# Side-chain changes in a minibinder for a Tenacibaculum maritimum sigma factor sensor

The binder covered a mostly helical surface on the sensor of an ECF-type sigma factor from Tenacibaculum maritimum, where alanine, isoleucine and aromatic side chains lay among charged ones. All structures and binding outcomes described here were computed, and none was measured.

Target sequence: MTKYDRIMGKTTIITIIFTLFLCRTTMLGQAKKGSKEKIRAYKIAYLTERLDLTEKEASKFWPLYNKYDKAVNELRHESKFKLKKRIAKQGGIAALNESKAKDLFFKIRSLNQQINQISENFYNQLPQILSYKKIIKLEISEREFHRKLIRKLRNKRNFK

Starting binder sequence: MSKKKSERKLEKNLKVMAKTKEGIRYLKNLLAALESDDDDEISETIERALRRVLKKAKKKKKQ

Co-folded model of the target and the binder:
């Protein structure tokens, strides 16, 4: 009796999870996009408070920053997704042979180099738009935003 | 107090972004993401500022 109920419960649970996964996959494409855009909106509000941009500075800064931020985050998201998927296909890290692990290692290094290059290109353009003090404040503010975002997510989990 | 000043400063910066078609599209994507679920205070402040800026951008386009 209980044994058959557990077997039927597992089958029903697996079917429900698979159905939710299919629905979730369709909505996840939109929800993941929505989540990134939501975080981006929070970051814009945060940087607006921190930087005190003049109208002239803002008109040159925001098109450049928004392009940079989008490019870096798309690269990080795509690479993390592809990396996770490739490792999962092999059965986890322990299942990778050393040759495949070496290939993934060098791909990760190459990706980090590309992200750094995009970041350097962005920051090299900023002195034409902002004082060096504001540029340093931008760099610090991006690090602080990450800490504030993590703290906000932790607070939601603990209480709401 | 501090929230009203913050909202006005945010609106000024969003207004600058709304001066181009690319900026307006970018802001519309942000607003759509905020409207989809969350109702926290920060999200509502940003959403309100985005709505005001995009509404004004529509009026200017009529010219």
């Amino acid at each position: 009796m209980t044994k058959y109920d557990r077997i039927m419960g597992k089958t029903t649970i697996i079917t429900i999870i698979f159905t939710l996964f299919l629905c979730r996959t369709t909505m996840l494409g939109q929800a993941k996009k929505g989540s990134k855009e939501k975080i981006r909106a929070y970051k814009i509000a945060y940087l607006t408070e921190r930087l005190d941009l003049t109208e002239k500075e803002a008109s040159k800064f925001w098109p450049l920053y928004n392009k940079y931020d989008k490019a870096v985050n798309e690269l990080r998201h795509e690479s993390k997704f592809k990396l996770k998927k490739r490792i999962a296909k092999q059965g986890g890290i322990a299942a990778l042979n050393e040759s495949k692990a070496k290939d993934l290692f060098f791909k990760i290094r190459s990706l980090n180099q590309q992200i750094n290059q995009i970041s350097e290109n962005f920051y090299n353009q900023l002195p034409q738009i902002l004082s060096y003090k504001k540029i340093i404040k931008l760099e610090i503010s991006e690090r602080e935003f990450h800490r504030k975002l993590i703290r906000k997510l932790r607070n939601k989990r603990n209480f709401k | 107090m501090s929230k009203k000043k913050s909202e006005r400063k945010l609106e000024k910066n969003l207004k600058v972004m709304a001066k181009t078609k690319e900026g307006i599209r970018y802001l519309k994507n942000l607003l759509a993401a905020l409207e989809s679920d969350d109702d926290d205070e920060i999200s509502e402040t940003i959403e309100r500022a985005l709505r005001r800026v995009l509404k004004k951008a529509k009026k200017k386009k009529k010219q």

The binder had 63 residues and three helices. Its first helix lay along target Thr48, Glu49 and Trp62, its second along Glu37, Arg40 and Ala41, and its third against Tyr42 and Ala45. Each variant was built from and compared with the baseline, the best design up to that point.

## Lysine 9 to glutamate and aspartate 37 to phenylalanine

Binder Lys9, in the first helix, rested on target Thr48 and formed a salt bridge with Asp52, while the binder's loop residue Asp37 paired with target Lys38. Changing both was predicted to destabilize the complex severely, and the model could not place the binder reliably. Neither replacement could preserve its salt bridge, a plausible cause, though their effects were not separated.

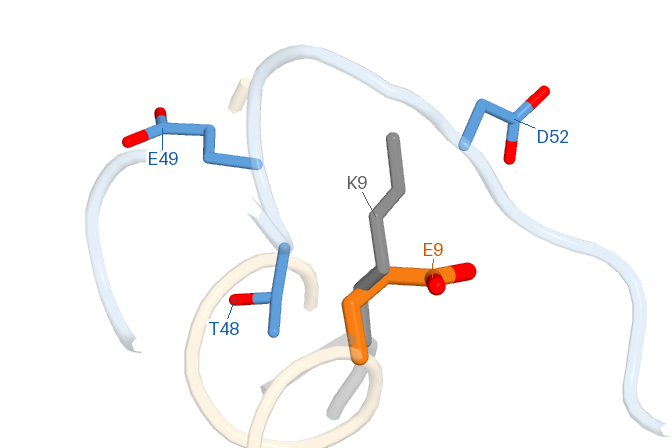
Lysine 9 to glutamate near target Thr48, Glu49 and Asp52, with the old side chain gray, the new one orange and target residues blue. Dashes in these pictures mark polar contacts in a single prediction; the text counts only contacts that most of the models share.

## Leucine 14 to histidine, tyrosine 26 to aspartate and alanine 33 to glycine

Binder Leu14 only grazed target Ile44. In the second helix, Tyr26 lay against target Arg40, Ile44 and Asn66, hydrogen bonding to the last, and Ala33 met Gly34 and Glu37. The variant was far less likely to bind, by the model, and had no dependable pose. Loss of nonpolar surface may have contributed, but no single change could be blamed.

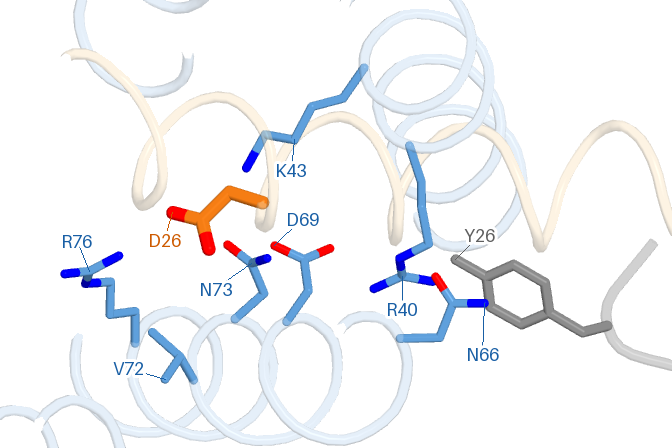
Tyrosine 26 to aspartate, laid onto the earlier pose, with target residues including Arg40, Lys43 and Asn66.

## Aspartate 40 to glutamine

Asp40, in the loop before the binder's third helix, hydrogen bonded to target Tyr42 and formed a salt bridge with Lys152. Glutamine here was expected to hurt. It made no lasting target contact, and binder Leu10 and Ser43 lost touch with target Thr48 and Tyr42, respectively. The longer side chain may have been poorly placed to bond with Tyr42.

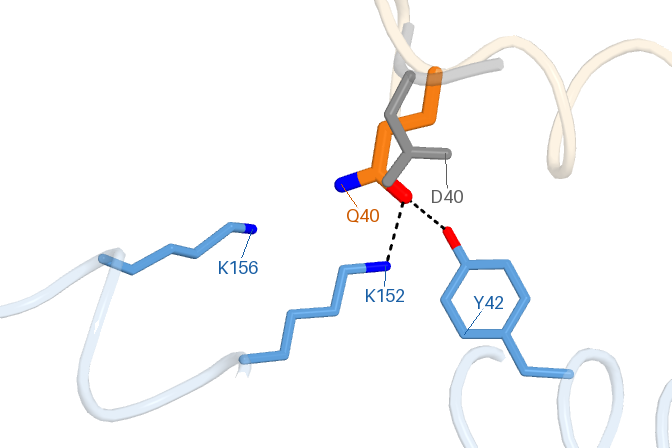
Aspartate 40 to glutamine, with target Tyr42, Lys152 and Lys156.

## Valine 16 to alanine, glutamate 35 to lysine and aspartate 40 to asparagine

Binder Val16 sat against target Ala58 and Ser59, Glu35 had no persistent partner, and Asp40 engaged target Tyr42 and Lys152. Together the changes were predicted to stabilize the complex, and the variant became the baseline.

In a shifted pose, Ala16 retained target Ala58, Lys35 remained free, and Asn40 kept the Tyr42 hydrogen bond without the salt bridge. Binder Lys12 and Lys19 gained hydrogen bonds to the target's Leu53 backbone and Ser59, respectively, while Leu34 left target Lys38. The smaller alanine may have let the first helix resettle, although its contribution was not isolated.

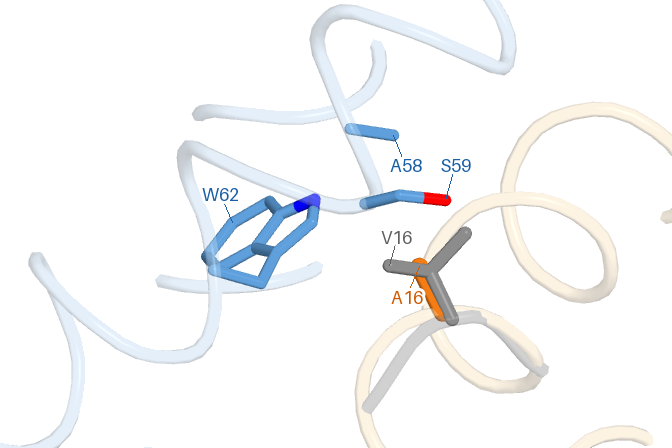
Valine 16 to alanine, with the old binder laid onto the new pose beside target Ala58, Ser59 and Trp62.

## Tyrosine 26 to phenylalanine

In the baseline, binder Tyr26 leaned on target Arg40, Ile44 and Asn66. Removing its hydroxyl made the design less likely to bind, by the model. The binder adopted a different pose, with Phe26 against target Leu20 and Cys23. A polar group here may help favor the original site, which is itself partly polar.

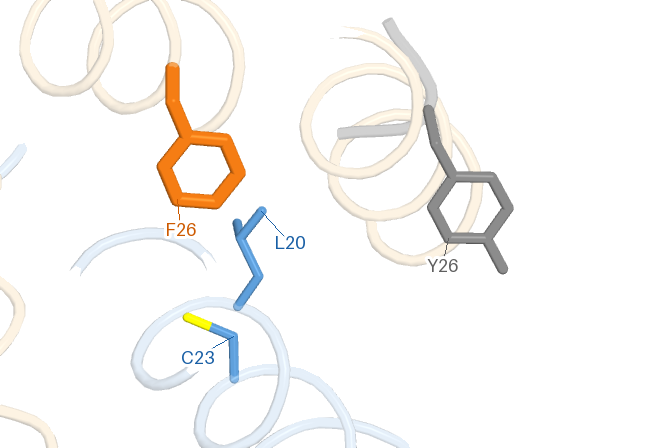
Tyrosine 26 to phenylalanine, with the old binder laid onto the new pose near target Leu20 and Cys23.

## Methionine 17 to asparagine and lysine 19 to arginine

On the binder's first helix, Met17 covered target Ile44 and Trp62, and Lys19 hydrogen bonded to Ser59. This pair of changes was expected to hurt greatly. Asn17 bonded to target Asn66 instead, and Arg19 only brushed Ser59. New salt bridges, from binder Lys9 to target Glu49 and binder Lys15 to target Glu55, apparently could not compensate. Uncovering the hydrophobic patch was a likely cost.

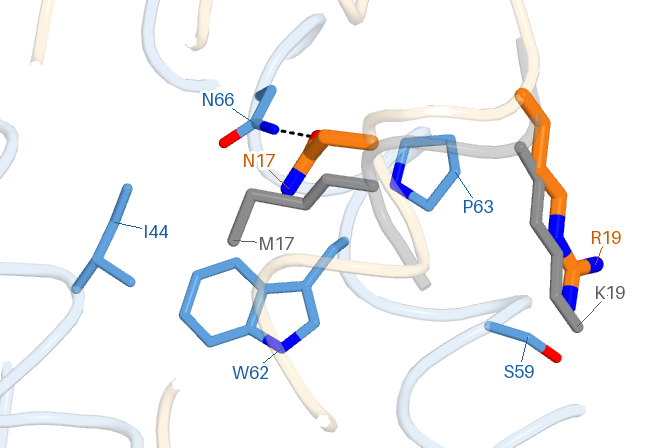
Methionine 17 to asparagine and lysine 19 to arginine, with target Ile44, Ser59, Trp62, Pro63 and Asn66.

## Leucine 14 to tryptophan and asparagine 40 to tryptophan

Binder Leu14 lay at the fringe of target Ile44, and Asn40 hydrogen bonded to target Tyr42. Two tryptophans were predicted to destabilize the complex strongly, leaving its arrangement uncertain. Either large ring might have crowded the interface or disturbed the binder's fold.

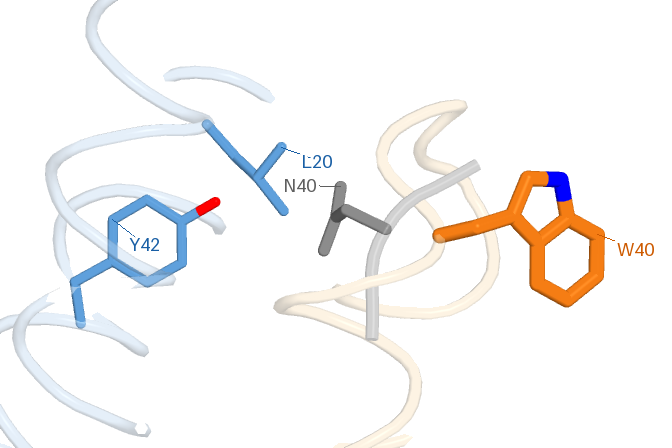
Asparagine 40 to tryptophan, with target Leu20 and Tyr42.

## Aspartate 39 to glycine

The binder's loop residue Asp39 had no regular contact with the target. Glycine was expected to help, and the change was carried forward. Gly39 also stayed clear of the target, but binder Leu34 regained its contact with target Lys38. Glycine permits backbone angles that other residues disfavor, so it may have eased the turn between the helices.

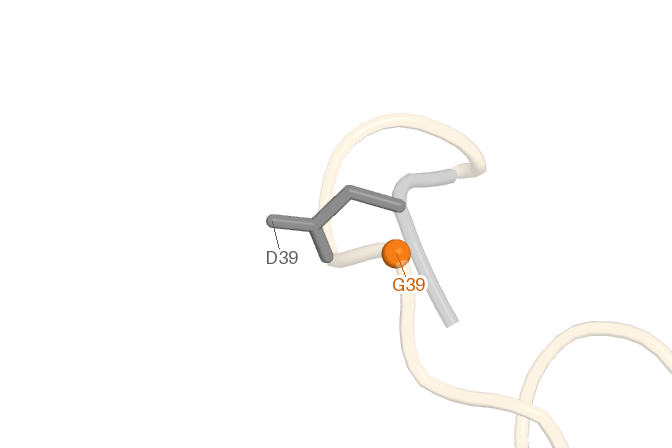
Aspartate 39 to glycine, with no target residue close enough to be drawn.

## Alanine 33 to glycine and isoleucine 42 to leucine

Binder Ala33 touched target Gly34 and Glu37, and Ile42, in the third helix, rested on target Tyr42. With both changed, the design was more likely to bind, by the model, and became the baseline. Gly33 made only glancing contact with the same partners, while Leu42 stayed on the tyrosine. The contacts did not explain the gain.

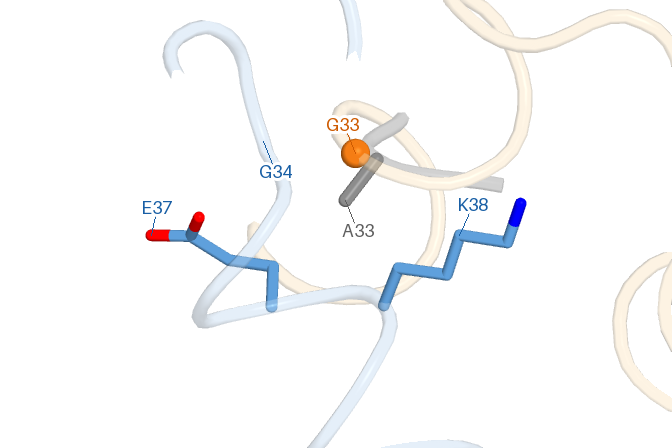
Alanine 33 to glycine, with target Gly34, Glu37 and Lys38.

## Tyrosine 26 to aspartate, leucine 30 to glutamine and serine 43 to glycine

Binder Tyr26 contacted target Arg40, Ile44 and Asn66, Leu30 spanned target Glu37, Arg40 and Ala41, and Ser43 met target Tyr42. The combination was predicted to leave stability about the same and was not adopted.

Gln30 kept target Arg40 and Ala41, Gly43 scarcely reached Tyr42, and binder Leu34 moved from Lys38 to Tyr42. Binder Asp26 and Glu22 both formed salt bridges with target Lys70, which may have offset the lost packing.

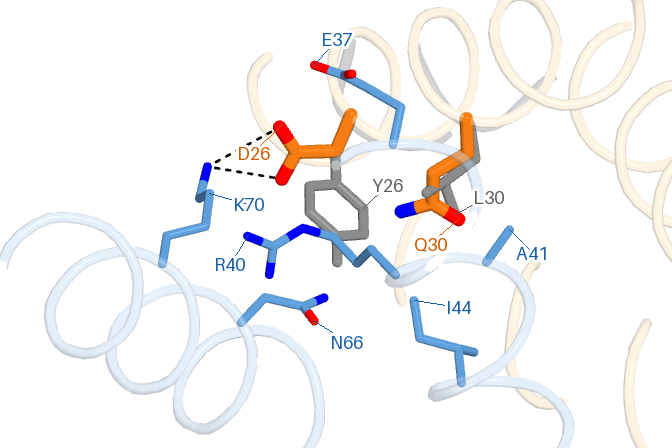
Leucine 30 to glutamine and tyrosine 26 to aspartate, with target residues including Arg40, Ala41 and Lys70.

## Lysine 12 to methionine

Binder Lys12 hydrogen bonded to the backbone of target Leu53, in a loop. Methionine was expected to make little difference, and the baseline stood. Met12 lay against target Thr54 and Glu55, apparently trading the hydrogen bond for packing of similar value.

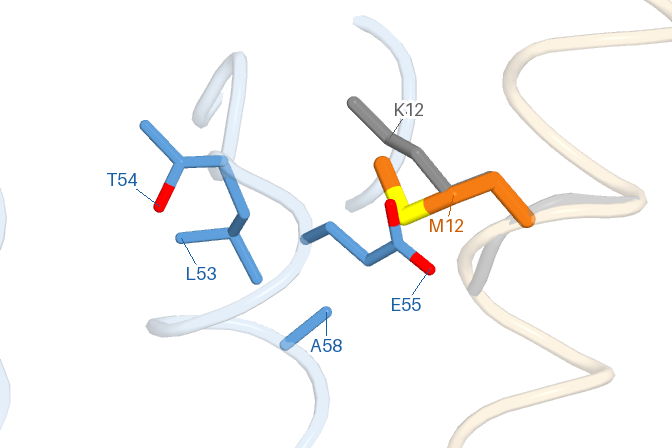
Lysine 12 to methionine, with the old binder laid onto the new pose beside target Leu53, Thr54, Glu55 and Ala58.

## Methionine 17 to phenylalanine and isoleucine 46 to histidine

Binder Met17 lay over target Ile44 and Trp62, and Ile46, in the third helix, fitted against target Ala41, Tyr42 and Ala45. The variant was much less likely to bind, by the model, and no trustworthy pose emerged. Rigid rings, one of them polar, may have fitted these nonpolar patches poorly.

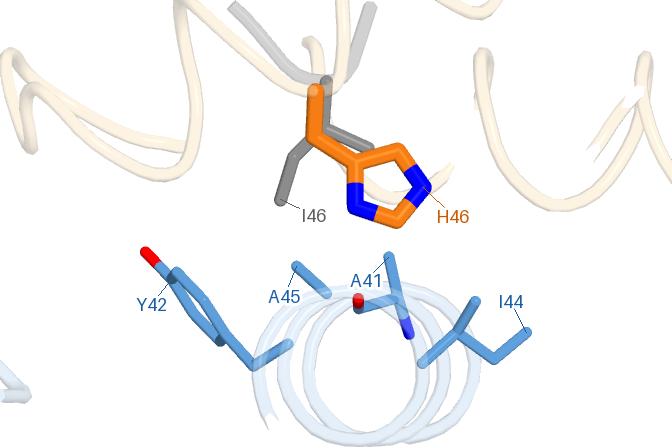
Isoleucine 46 to histidine, with target Ala41, Tyr42, Ile44 and Ala45.

## Lysine 9 to alanine, asparagine 13 to aspartate and leucine 30 to phenylalanine

Binder Lys9 and Asn13 both touched target Thr48, with Lys9 also bridging to Asp52 and Asn13 hydrogen bonding to Trp62. Leu30 covered target Glu37, Arg40 and Ala41. These changes were predicted to destabilize the complex sharply, and the pose was unresolved. The lost salt bridge, a partly buried charge or the added bulk could each have contributed.

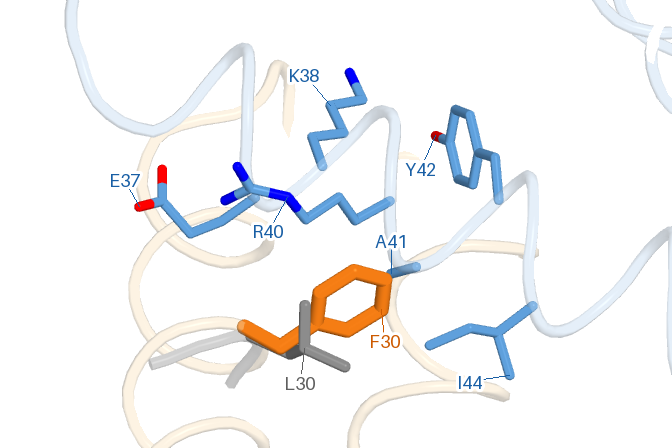
Leucine 30 to phenylalanine, laid onto the earlier pose, with target residues including Glu37, Arg40 and Ala41.

## Leucine 30 to glutamine and alanine 32 to glutamate

In the binder's second helix, Leu30 contacted target Glu37, Arg40 and Ala41, whereas Ala32 had no stable partner. The variant was expected to hurt badly. Gln30 retained only Ala41 and Glu32 engaged nothing, pointing to lost packing at position 30 as a possible cause.

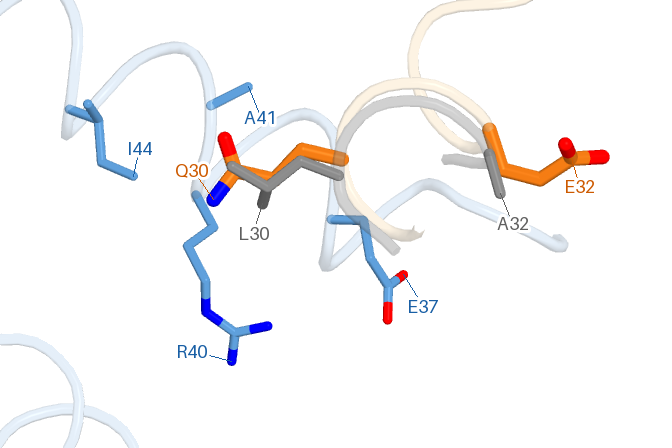
Leucine 30 to glutamine and alanine 32 to glutamate, with target Glu37, Arg40, Ala41 and Ile44.

## Methionine 1 to glutamine, serine 6 to arginine and leucine 30 to glutamine

Binder Met1 was free of the target, Ser6 hydrogen bonded to target Glu49, and Leu30 occupied its site beside Ala41. The model rated this variant less likely to bind. Gln1 stayed free, Arg6 lay against Glu49 without the hydrogen bond, and Gln30 again kept only Ala41. Arginine near an acidic residue may have softened the loss, but it was not tested separately.

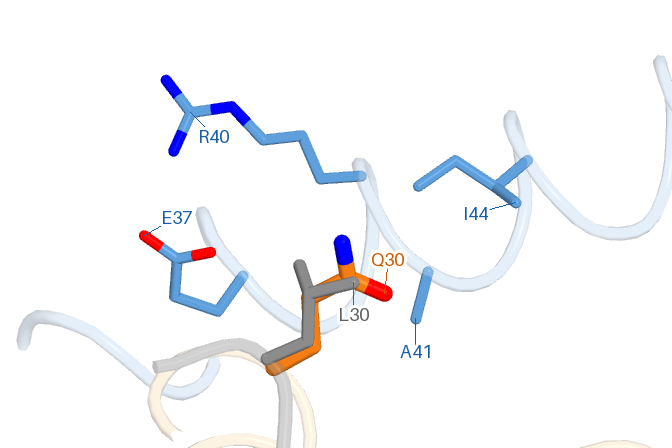
Leucine 30 to glutamine, with target Glu37, Arg40, Ala41 and Ile44.

## Lysine 5 to glutamate and leucine 30 to glutamine

Binder Lys5 had no consistent target contact, while Leu30 reached target Glu37, Arg40 and Ala41. A large destabilization was predicted for this pair. Glu5 found no partner, Gln30 held only Ala41, and binder Ser43 left target Tyr42, suggesting a looser fit.

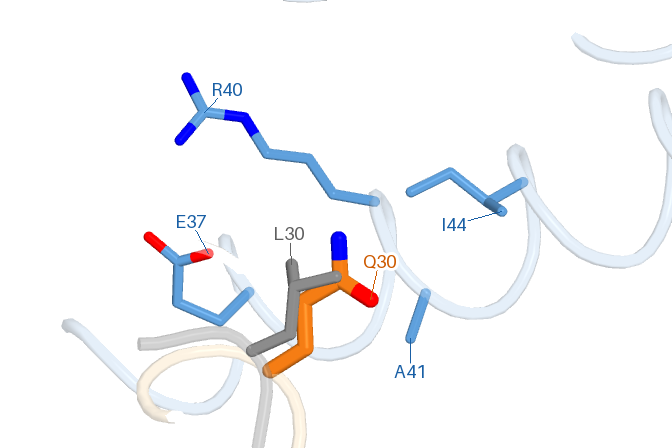
Leucine 30 to glutamine beside target Glu37, Arg40, Ala41 and Ile44.

## Leucine 30 to glutamine and serine 43 to glycine

Binder Leu30 sat among target Glu37, Arg40 and Ala41, and Ser43 adjoined target Tyr42. Replacing both was expected to hurt substantially. Gln30 touched only Ala41, Gly43 hardly met Tyr42, and binder Leu34 lost target Lys38. These same changes had been neutral alongside Asp26, which suggested that the aspartate had compensated, perhaps through target Lys70.

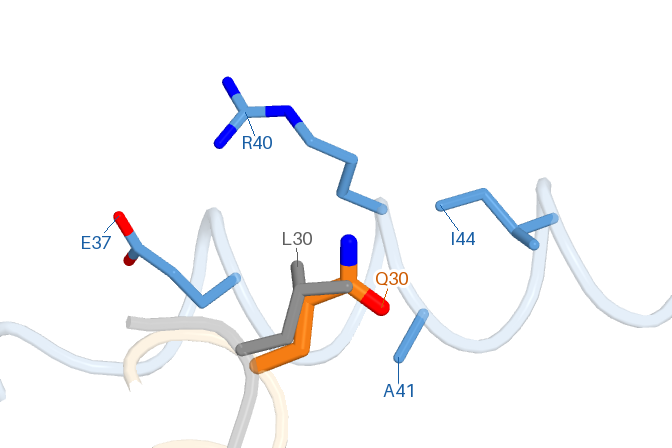
Leucine 30 to glutamine, shown with target Glu37, Arg40, Ala41 and Ile44.

## Leucine 30 to glutamine

Here binder Leu30, against target Glu37, Arg40 and Ala41, was changed alone. The design was far less likely to bind, by the model. Gln30 kept only Ala41, and this change was evidently enough for a large loss. Leucine probably suits the alanine and the aliphatic stems of its charged neighbors better than a polar amide does.

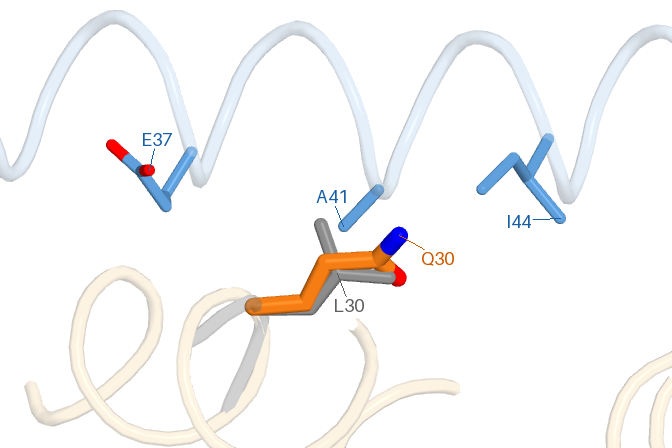
Leucine 30 to glutamine, with the old binder laid onto the new pose near target Glu37, Ala41 and Ile44.

## The final design and what the target favors

The best design carried valine 16 to alanine, alanine 33 to glycine, glutamate 35 to lysine, aspartate 39 to glycine, aspartate 40 to asparagine and isoleucine 42 to leucine. It was far more likely to bind than the starting design, by the model, and its interface was predicted with confidence.

Final binder sequence: MSKKKSERKLEKNLKAMAKTKEGIRYLKNLLAGLKSDDGNELSETIERALRRVLKKAKKKKKQ

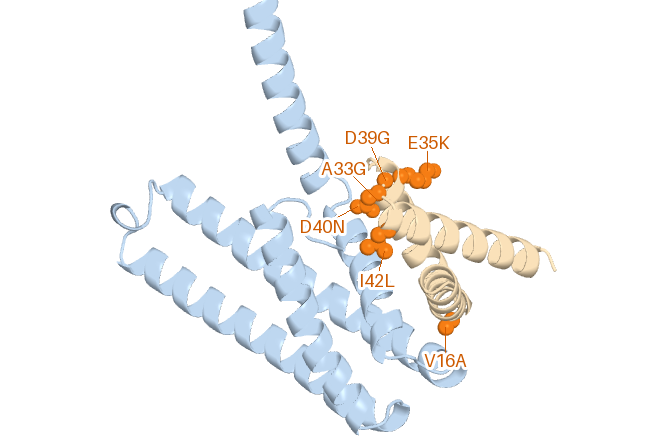
The final complex, with the target pale blue, the binder pale orange and side chains that differ from the start as orange spheres.

The predictions favored aliphatic side chains on the target's nonpolar patches. The clearest case was binder Leu30 over target Ala41. Combined changes also supported binder Met17 on target Ile44 and Trp62, and binder Ile46 on target Ala41, Tyr42 and Ala45. Binder position 26 favored tyrosine over phenylalanine, although aspartate facing target Lys70 was accommodated in one combination.

Around this core, the best design kept binder Lys9 paired with target Asp52, Asp37 with target Lys38, and Asn13 with target Trp62. Glycine was favored at binder position 39, small residues at 16 and 33 accompanied predicted gains, and position 12 accepted lysine or methionine. The predictions argued against glutamine at binder position 40, or at 30 without compensation. Less certainly, they also disfavored breaking the Lys9 and Asp37 charge pairs or introducing bulky rings at binder positions 14, 17, 30, 40 and 46.